Biochemist: A tyrosine closes the chain of our target, a bacterial DUF4878 domain-containing protein, and it lies in the site facing our binder, a nanobody.

The target sequence: MNLARRIRLVTACATLLVLGLSTTATAKPVTPEAGTVYETLYNGLKAVADGKFDVFVDKFCSKDKLCPTDQAIKSLKKYNLPAAQRQAPKCLKGANLEVTKVDGDPASDDNVKIFIQCDERGMPRPYQLVKEGGKWMFKNIY

The starting nanobody: QVQLQESGGGLVQPGGSLRLSCAASGTDFPPFRMGWYRQAPGKERELVASIFWYGYAEYAESVEGRFTISRDNVKNTLYLQMNSLKPEDTAMYYCRDETDDSWGQGTQVTVSS

Structure prediction before any mutation:
């Protein structure tokens, strides 16, 4: 065996590592598939964008972290959701979300952070989601 | 994972002022909601103030009018301006990212003559 074969194997391994790192830096269009966290993320943002705040609270709001009490829900609807309503349309790219990074594994974890490129010149927004009763729910809403 | 580091605690006389800071790292985007909590000896940790990314703030009744929470979303830094300090404000003060339940290690505030 010559030295050139060993060098090529090392280069291939380094190339695979670089490709793995590159997938976390570039926005990818993601279509919200039924039953996935992306379905919740898209439909929750859509509900807020459409001013359907009661739908967001009922269907998409974590009962533990974002909507734990009637007082928290009233505050959310009065202050947070109107601000989020002005921002959410920026995240809805036709039928898709532009995902730049996922912290956690939605297939196996119950708590994940999904970074969405909403503003073309802004930083990706880190939406946090948790599985409650088998459904993905929002822990925050920008 | 967000990492939080408090600073600015110390010893101050009644009626004095302190400004606490909390540097957030491990994230580039401003955290959704941040809070200051305090724990006096023998007491449970209690919320002092919280602030959302868009600037809306809420205060415990015991500090309203005396304390001001603020944040700098460019520096990812949270502040607590504490004015008209009283001995009952003596506590360990903690910074928290309210969404991922990250806590700082705390900074001691002691109000004593």
């Amino acid at each position: 065996m010559n030295l050139a074969r060993r060098i090529r194997l090392v280069t291939a391994c380094a190339t695979l590592l670089v490709l793995g790192l590159s997938t976390t830096a570039t926005a990818k269009p993601v279509t919200p598939e039924a039953g996935t966290v992306y379905e919740t993320l898209y439909n929750g943002l859509k509900a807020v964008a459409d001013g359907k705040f009661d739908v967001f609270v009922d269907k998409f709001c974590s009962k533990d972290k974002l909507c734990p009490t009637d007082q928290a829900i009233k505050s959310l609807k009065k202050y947070n959701l109107p601000a989020a309503q002005r921002q959410a349309p920026k995240c809805l790219k036709g039928a898709n979300l532009e995902v730049t990074k996922v912290d956690g594994d939605p297939a196996s974890d119950d708590n994940v952070k999904i970074f969405i490129q909403c503003d073309e010149r802004g930083m990706p927004r880190p939406y946090q989601l948790v599985k409650e009763g088998g459904k993905w729910m929002f822990k925050n809403i920008y | 994972q967000v990492q939080l580091q408090e600073s600015g605690g110390g010893l101050v006389q009644p009626g004095g002022s302190l400004r606490l800071s909390c540097a957030a790292s491990g994230t580039d985007f401003p955290p959704f909601r941040m809070g200051w909590y305090r724990q006096a000896p023998g007491k449970e940790r209690e919320l002092v103030a919280s602030i959302f990314w868009y600037g809306y703030a809420e205060y415990a009744e015991s500090v309203e009018g005396r304390f001001t929470i603020s944040r700098d979303n460019v520096k990812n830094t949270l502040y607590l301006q504490m004015n008209s300090l009283k001995p009952e404000d003596t506590a360990m003060y903690y910074c928290r990212d309210e969404t991922d339940d990250s806590w700082g290690q705390g900074t001691q505030v002691t109000v004593s003559s």

Structural biologist: That tyrosine is the target's Y142. Numbering runs sequentially along each chain, with no antibody scheme. However plausible they sound, these structures and binding effects are all computed, not measured. Each step makes swaps in the parent sequence, the best design so far.

Biochemist: The first step is F29P+F32T, in CDR1. F29 rests against target R125, P126 and Y142. F32 meets target L66, N140, I141 and Y142, with a backbone hydrogen bond to the last. How does predicted affinity change?

Structural biologist: It falls sharply, and no reliable bound arrangement emerges. Removing both rings probably strips much of the cover around target Y142, though the swaps cannot be judged separately. The parent sequence stays.

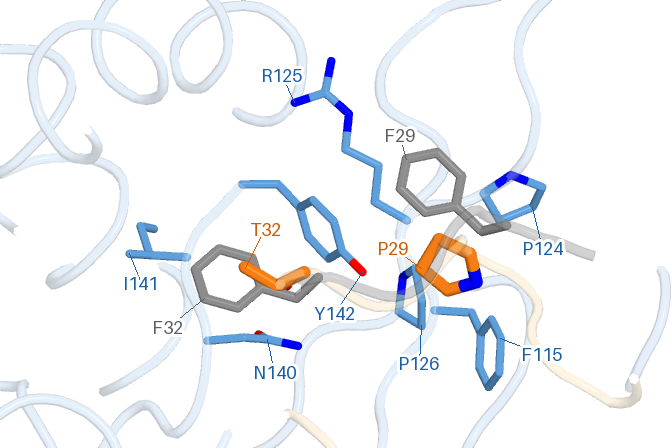
F29P+F32T overlaid on the parent's pose, with old side chains grey, new ones orange, and target residues, including R125, P126 and Y142, blue. Here and below, any dashes link polar atoms that lie close in one sampled model; some don't hold up in repeat predictions, and the text doesn't count them.

Biochemist: Is F32L+D101N an upgrade? F32 has those same partners, while D101, in CDR3, has no consistent one.

Structural biologist: No, a large predicted downgrade, so we drop it. The nanobody cannot be placed with confidence. Leucine is hydrophobic but may be a poor substitute for a flat ring here, and D101N could also contribute.

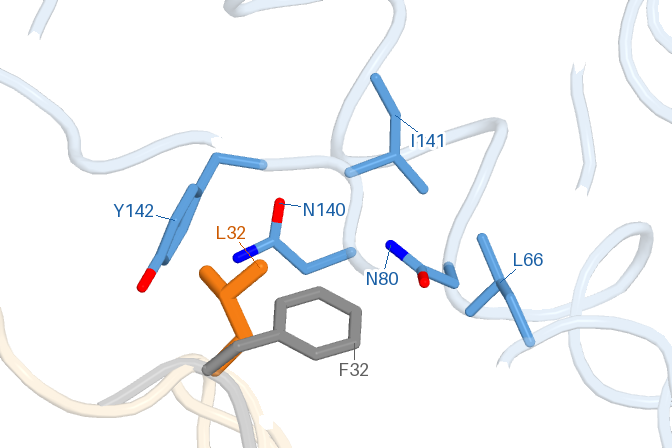
F32L overlaid on the parent's pose, near target L66, N140 and Y142.

Biochemist: F29Y adds a hydroxyl to the ring lying against target R125, P126 and Y142. Which way does binding move?

Structural biologist: Upward: predicted binding improves, and this becomes the parent sequence. Y29 keeps those partners and reaches target M123. Elsewhere, binder R33 gains a hydrogen bond to the backbone of target K65, and binder F52 settles against target L66. Extending the ring may seat the whole nanobody better.

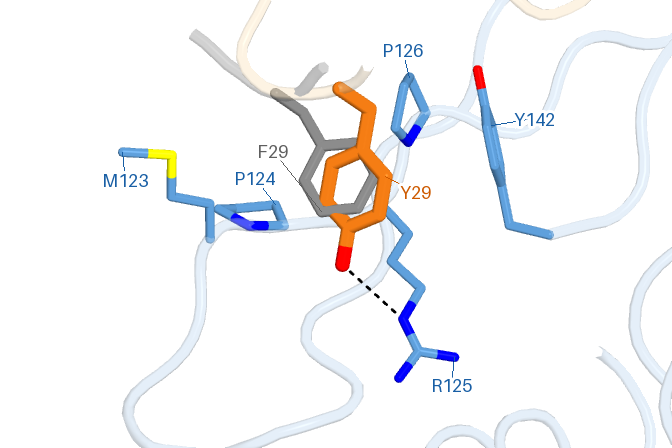
F29Y beside target M123, R125, P126 and Y142.

Biochemist: Does F32T alone favour or disfavour binding? F32 still touches target L66, N140, I141 and Y142.

Structural biologist: It strongly disfavours predicted binding and is discarded. No dependable pose remains, suggesting that this parent sequence relies on packing that a small, polar threonine cannot supply.

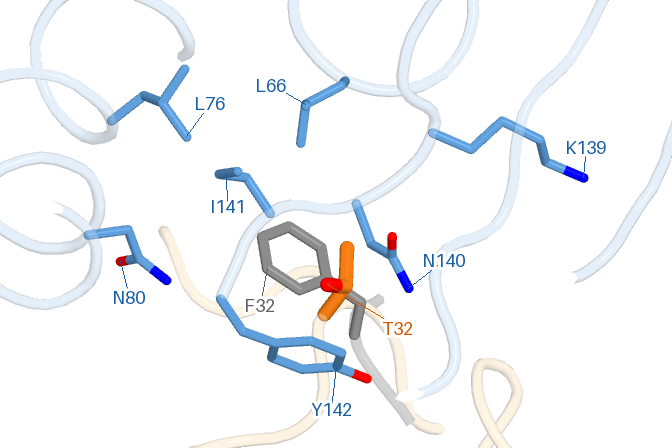
F32T with target L66, N140, I141 and Y142.

Biochemist: In CDR3, T99 lies against target Q128 and K139, with backbone hydrogen bonds to both. Is the effect of T99K positive, negative or null?

Structural biologist: Strongly negative for predicted affinity, so T99 stays. The variant's placement is uncertain, but a long, positive side chain could crowd this spot and repel target K139.

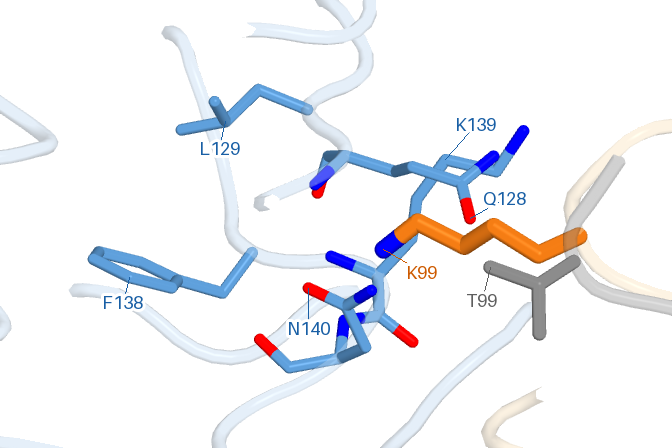
T99K overlaid on the parent's pose, near target Q128 and K139.

Biochemist: F32Y puts a hydroxyl on the ring contacting target L66, N140, I141 and Y142. Describe the change in predicted affinity.

Structural biologist: It falls, and we keep F32. Y32 gains a hydrogen bond to target N80 but loses target I141. Accommodating the hydroxyl apparently costs more in packing than the new bond repays.

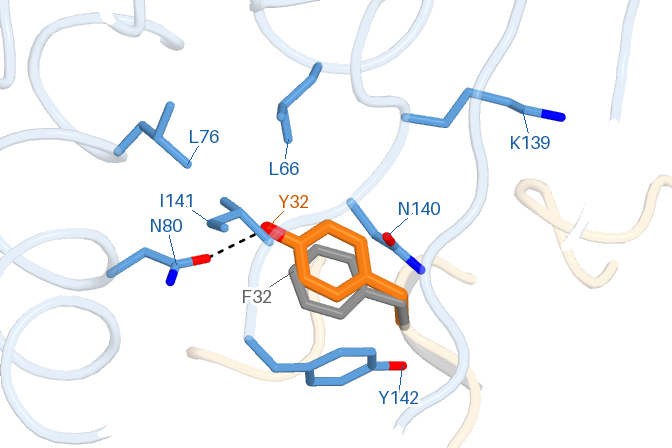
F32Y near target L66, N80 and I141, with the parent overlaid on the variant's pose.

Biochemist: In the current parent sequence, CDR3's D100 and D101 form salt bridges with target K113 and K65, respectively. Is D100V+D101E an upgrade?

Structural biologist: No, a severe predicted downgrade, without a convincing complex. Valine cannot form a salt bridge, and glutamate carries its charge farther out. Either might be responsible, and both aspartates stay.

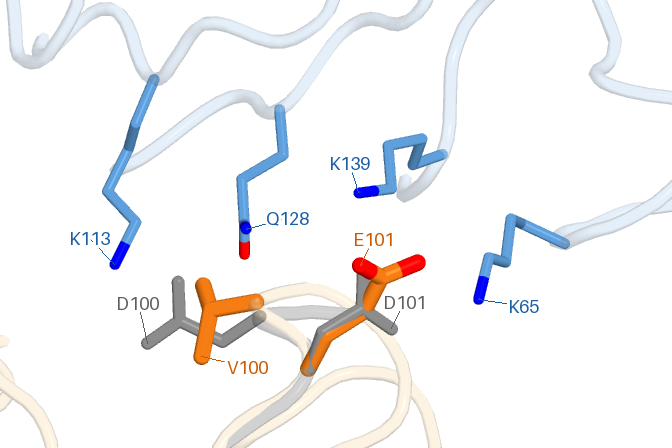
D100V+D101E overlaid on the parent's pose, near target K65 and K113.

Biochemist: F32E+D101I replaces the ring beside target L66 and I141, and the aspartate paired with target K65. In which direction does binding go?

Structural biologist: Steeply downward in the prediction, so neither swap is kept. There is no trustworthy pose to inspect. Plausibly, burying a charge against hydrophobic residues and giving up a salt bridge both cost something.

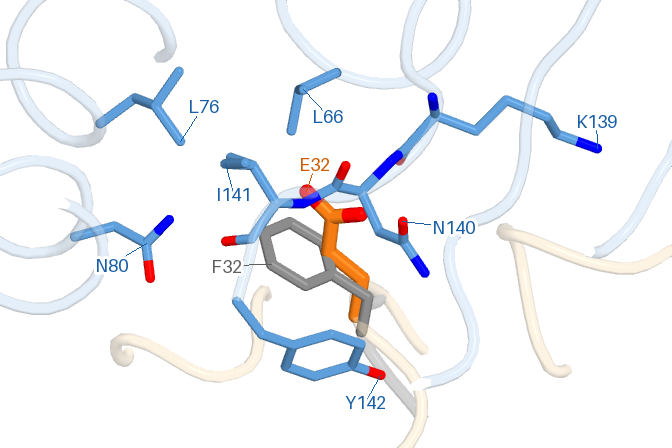
F32E overlaid on the parent's pose, near target L66, I141 and Y142.

Biochemist: In CDR2, W53 touches target Y142 and hydrogen-bonds to target N80, while Y54 lies along the target helix at S75, L76 and N80. Does W53Y+Y54W favour or disfavour binding?

Structural biologist: It greatly favours predicted binding, and both swaps enter the parent sequence. Y53 only grazes target N80, but W54 covers target S75, L76, Y79 and N80 and hydrogen-bonds to S75. Binder F52 also reaches target P68. The broader indole may suit the helix, although the credit belongs to the pair.

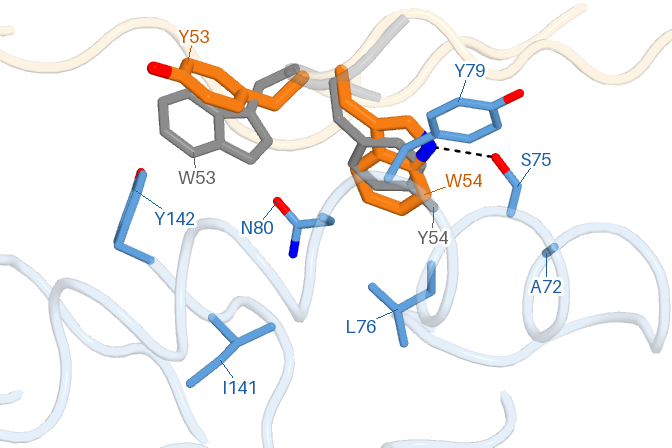
W53Y+Y54W with target S75, L76, Y79, N80 and Y142.

Biochemist: CDR1's P30 only brushes target Y142. Is P30I positive, negative or null for affinity?

Structural biologist: Negative, as modelled, so P30 remains. I30 makes a backbone hydrogen bond to target Y142, and binder Y53 bonds to target N80. However, binder Y29 loses target Y142, and binder F52 loses target P68. Proline's rigidity may help position the neighbouring ring.

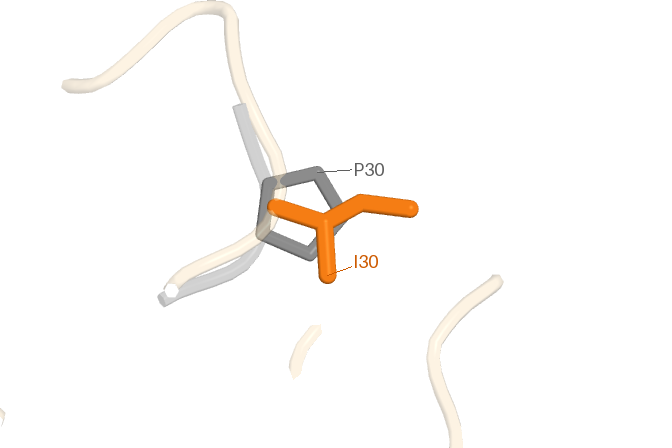
P30I, with no target residue near enough to be drawn.

Biochemist: R33, in CDR1, bonds to the backbone of target K65, and F52, in CDR2, leans on target L66 and P68. What happens to predicted affinity with R33K+F52Y?

Structural biologist: It drops a long way, and the pair is rejected. K33 has no stable contact, Y52 merely skims the target, and binder E98 loses its backbone bond to target K65. Lysine may lack arginine's reach, or the added hydroxyl may disturb nonpolar packing.

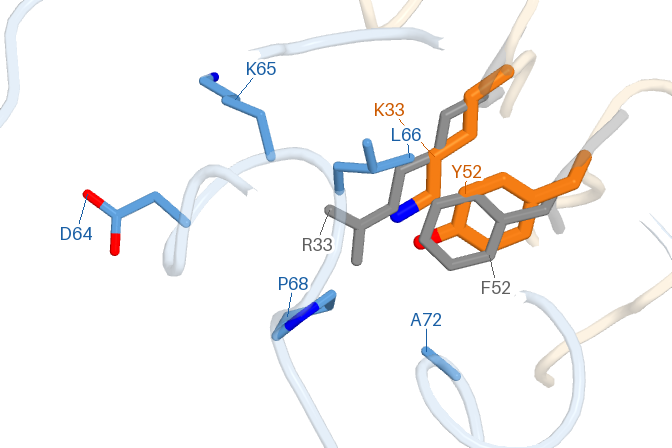
R33K+F52Y beside target K65, L66, P68 and A72.

Biochemist: Is F32N+Y56I an upgrade? F32 occupies its usual patch by target L66 and Y142, and CDR2's Y56 rests on target Q71, A72 and S75.

Structural biologist: No, a major predicted downgrade, leaving the parent sequence unchanged. No clear binding mode appears, perhaps because separate patches lose their aromatic cover at once.

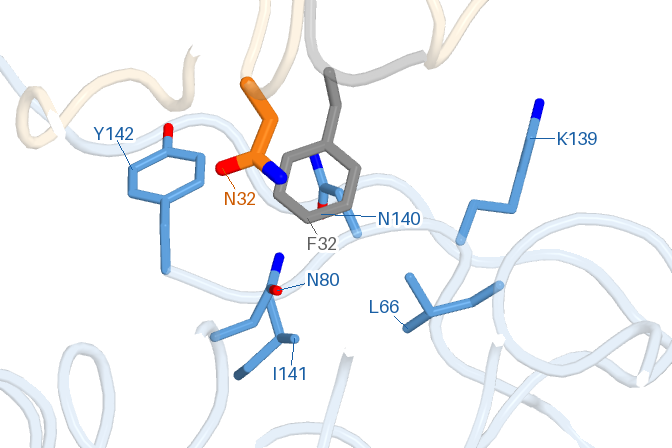
F32N with target L66, N140, I141 and Y142.

Biochemist: W54 spans target S75, L76, Y79 and N80, while A57, also in CDR2, has no lasting contact. Which way does W54F+A57T move binding?

Structural biologist: Downward: modelled binding deteriorates, and neither swap is retained. F54 moves to target A83, A84, Q87 and Y142, T57 finds no steady partner, and binder E58 loses its hydrogen bond to target T69. Losing the indole's bond to target S75 might free the loop, but this pair cannot establish that.

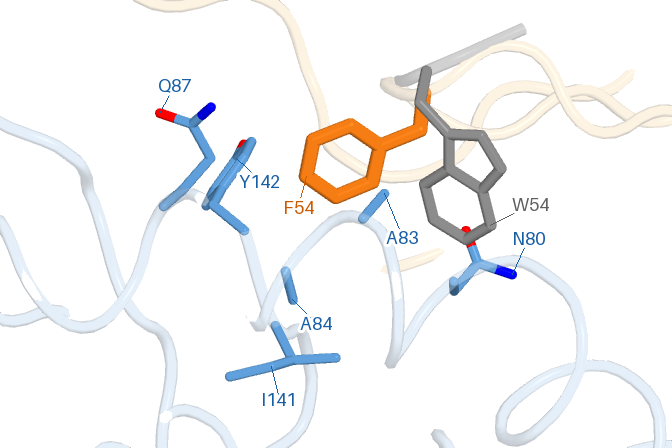
W54F near target A83, A84, Q87 and Y142, with the parent overlaid on the variant's pose.

Biochemist: F32T comes up on the present parent sequence, where F32 again contacts target L66, N140, I141 and Y142. Does it favour or disfavour binding?

Structural biologist: It does neither: predicted binding is about the same, and F32 stays. T32 keeps only target N140, while binder Y53 gains a hydrogen bond to target N80. This swap was very costly before W53Y+Y54W, so the revised CDR2 seems to reduce the dependence on F32.

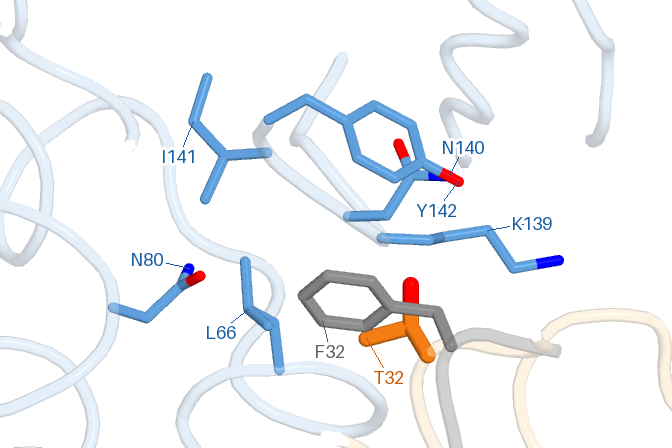
F32T beside target L66, N80, N140 and Y142.

Biochemist: CDR3's E98 makes a backbone hydrogen bond to target K65. Is the effect of E98M positive, negative or null?

Structural biologist: Positive for predicted affinity, and M98 joins the parent sequence. It makes the same backbone bond, so the contacts do not explain the gain.

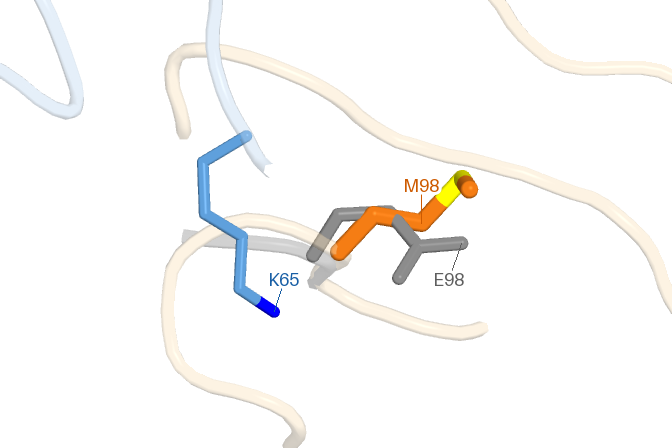
E98M next to target K65.

Biochemist: P30 now has a backbone hydrogen bond to target Y142, and Y56 still covers target Q71, A72 and S75. Describe the change in predicted affinity from P30D+Y56I.

Structural biologist: It falls heavily, with no credible pose, and we discard both swaps. Aspartate might loosen CDR1, and isoleucine might cover the helix poorly, but their shares are unknown.

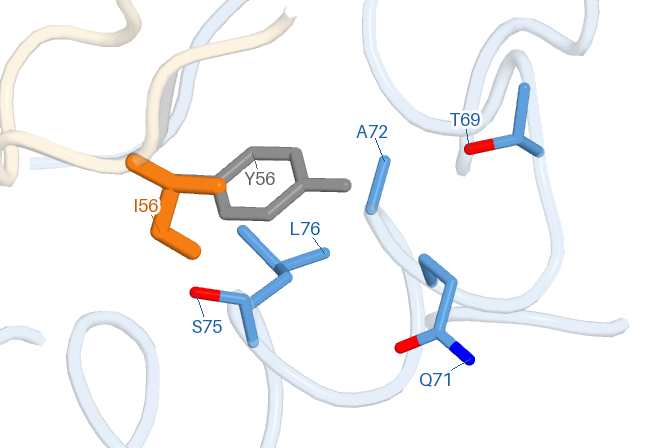
Y56I overlaid on the parent's pose, near target Q71, A72 and S75.

Biochemist: Is W54F alone an upgrade? Here W54 touches target S75, L76 and N80, hydrogen-bonding to S75.

Structural biologist: No, a large predicted downgrade, so W54 stays. The nanobody shifts, and F54 again lands by target A83, A84, Q87 and Y142. Binder F52 trades target L66 and P68 for N80, binder Y56 trades target Q71 for Y79, and binder F32 gains a backbone bond to target Y142. Tryptophan's size and hydrogen-bond donor probably keep CDR2 aligned on the helix.

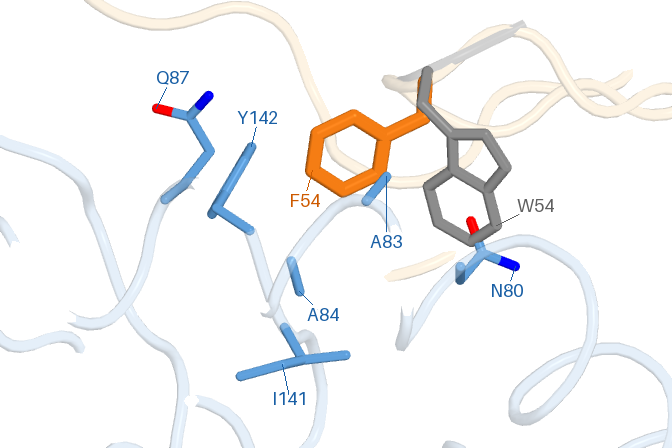
W54F beside target N80, A83, A84 and Q87, with the parent overlaid on the variant's pose.

Biochemist: Y56T puts threonine where the ring meets target Q71, A72 and S75. What is the direction of any change in binding?

Structural biologist: Downward: predicted binding weakens, and Y56 is kept. T56 hydrogen-bonds to target S75 but touches neither Q71 nor A72. Its neighbours gain contacts along the helix, yet binder F52, Y53 and M98 lose target P68, Y142 and K65, respectively. The smaller residue may draw CDR2 toward the helix at the expense of other patches.

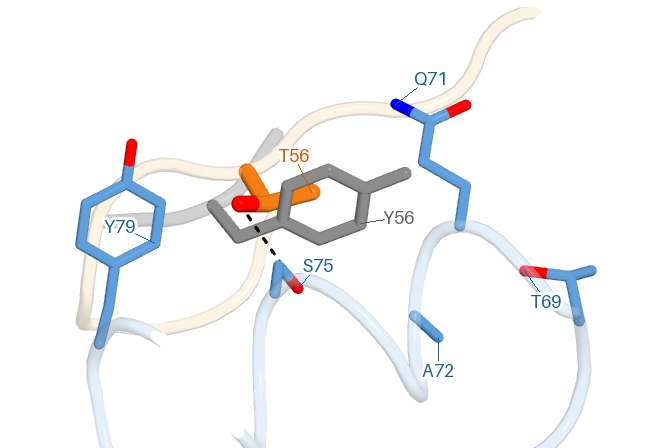
Y56T with target Q71, A72, S75 and Y79.

Biochemist: Which design comes out best overall?

Structural biologist: The one carrying F29Y+W53Y+Y54W+E98M. It is predicted to bind far better than the start, with a confidently modelled interface.

Its sequence: QVQLQESGGGLVQPGGSLRLSCAASGTDYPPFRMGWYRQAPGKERELVASIFYWGYAEYAESVEGRFTISRDNVKNTLYLQMNSLKPEDTAMYYCRDMTDDSWGQGTQVTVSS

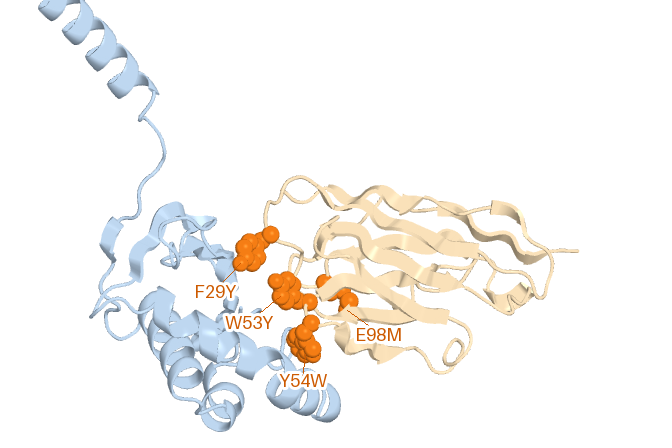
The whole final complex, with the target pale blue, the nanobody pale orange, and the side chains of F29Y+W53Y+Y54W+E98M as orange spheres.

Biochemist: So what does this target want from a binder?

Structural biologist: The predictions favour aromatic rings around target Y142, supplied by binder Y29, F32 and Y53, with proline at binder position 30. Tyrosine outperforms phenylalanine at 29, whereas the reverse holds at 32, although that ring matters less once CDR2 is revised.

Along the target helix from Q71 to N80, they favour large rings: tryptophan at binder position 54, bonding to target S75, and tyrosine at 56. Nearby, they favour keeping binder R33 and F52, judged only as a pair, with F52 against target L66 and P68.

In CDR3, they favour methionine at 98 for unclear reasons, a compact threonine at 99, and aspartates at 100 and 101 facing target K113 and K65, though neither aspartate is tested alone. They argue against placing a lysine beside target K139, shrinking the rings on the helix, or giving up close packing for an extra hydrogen bond.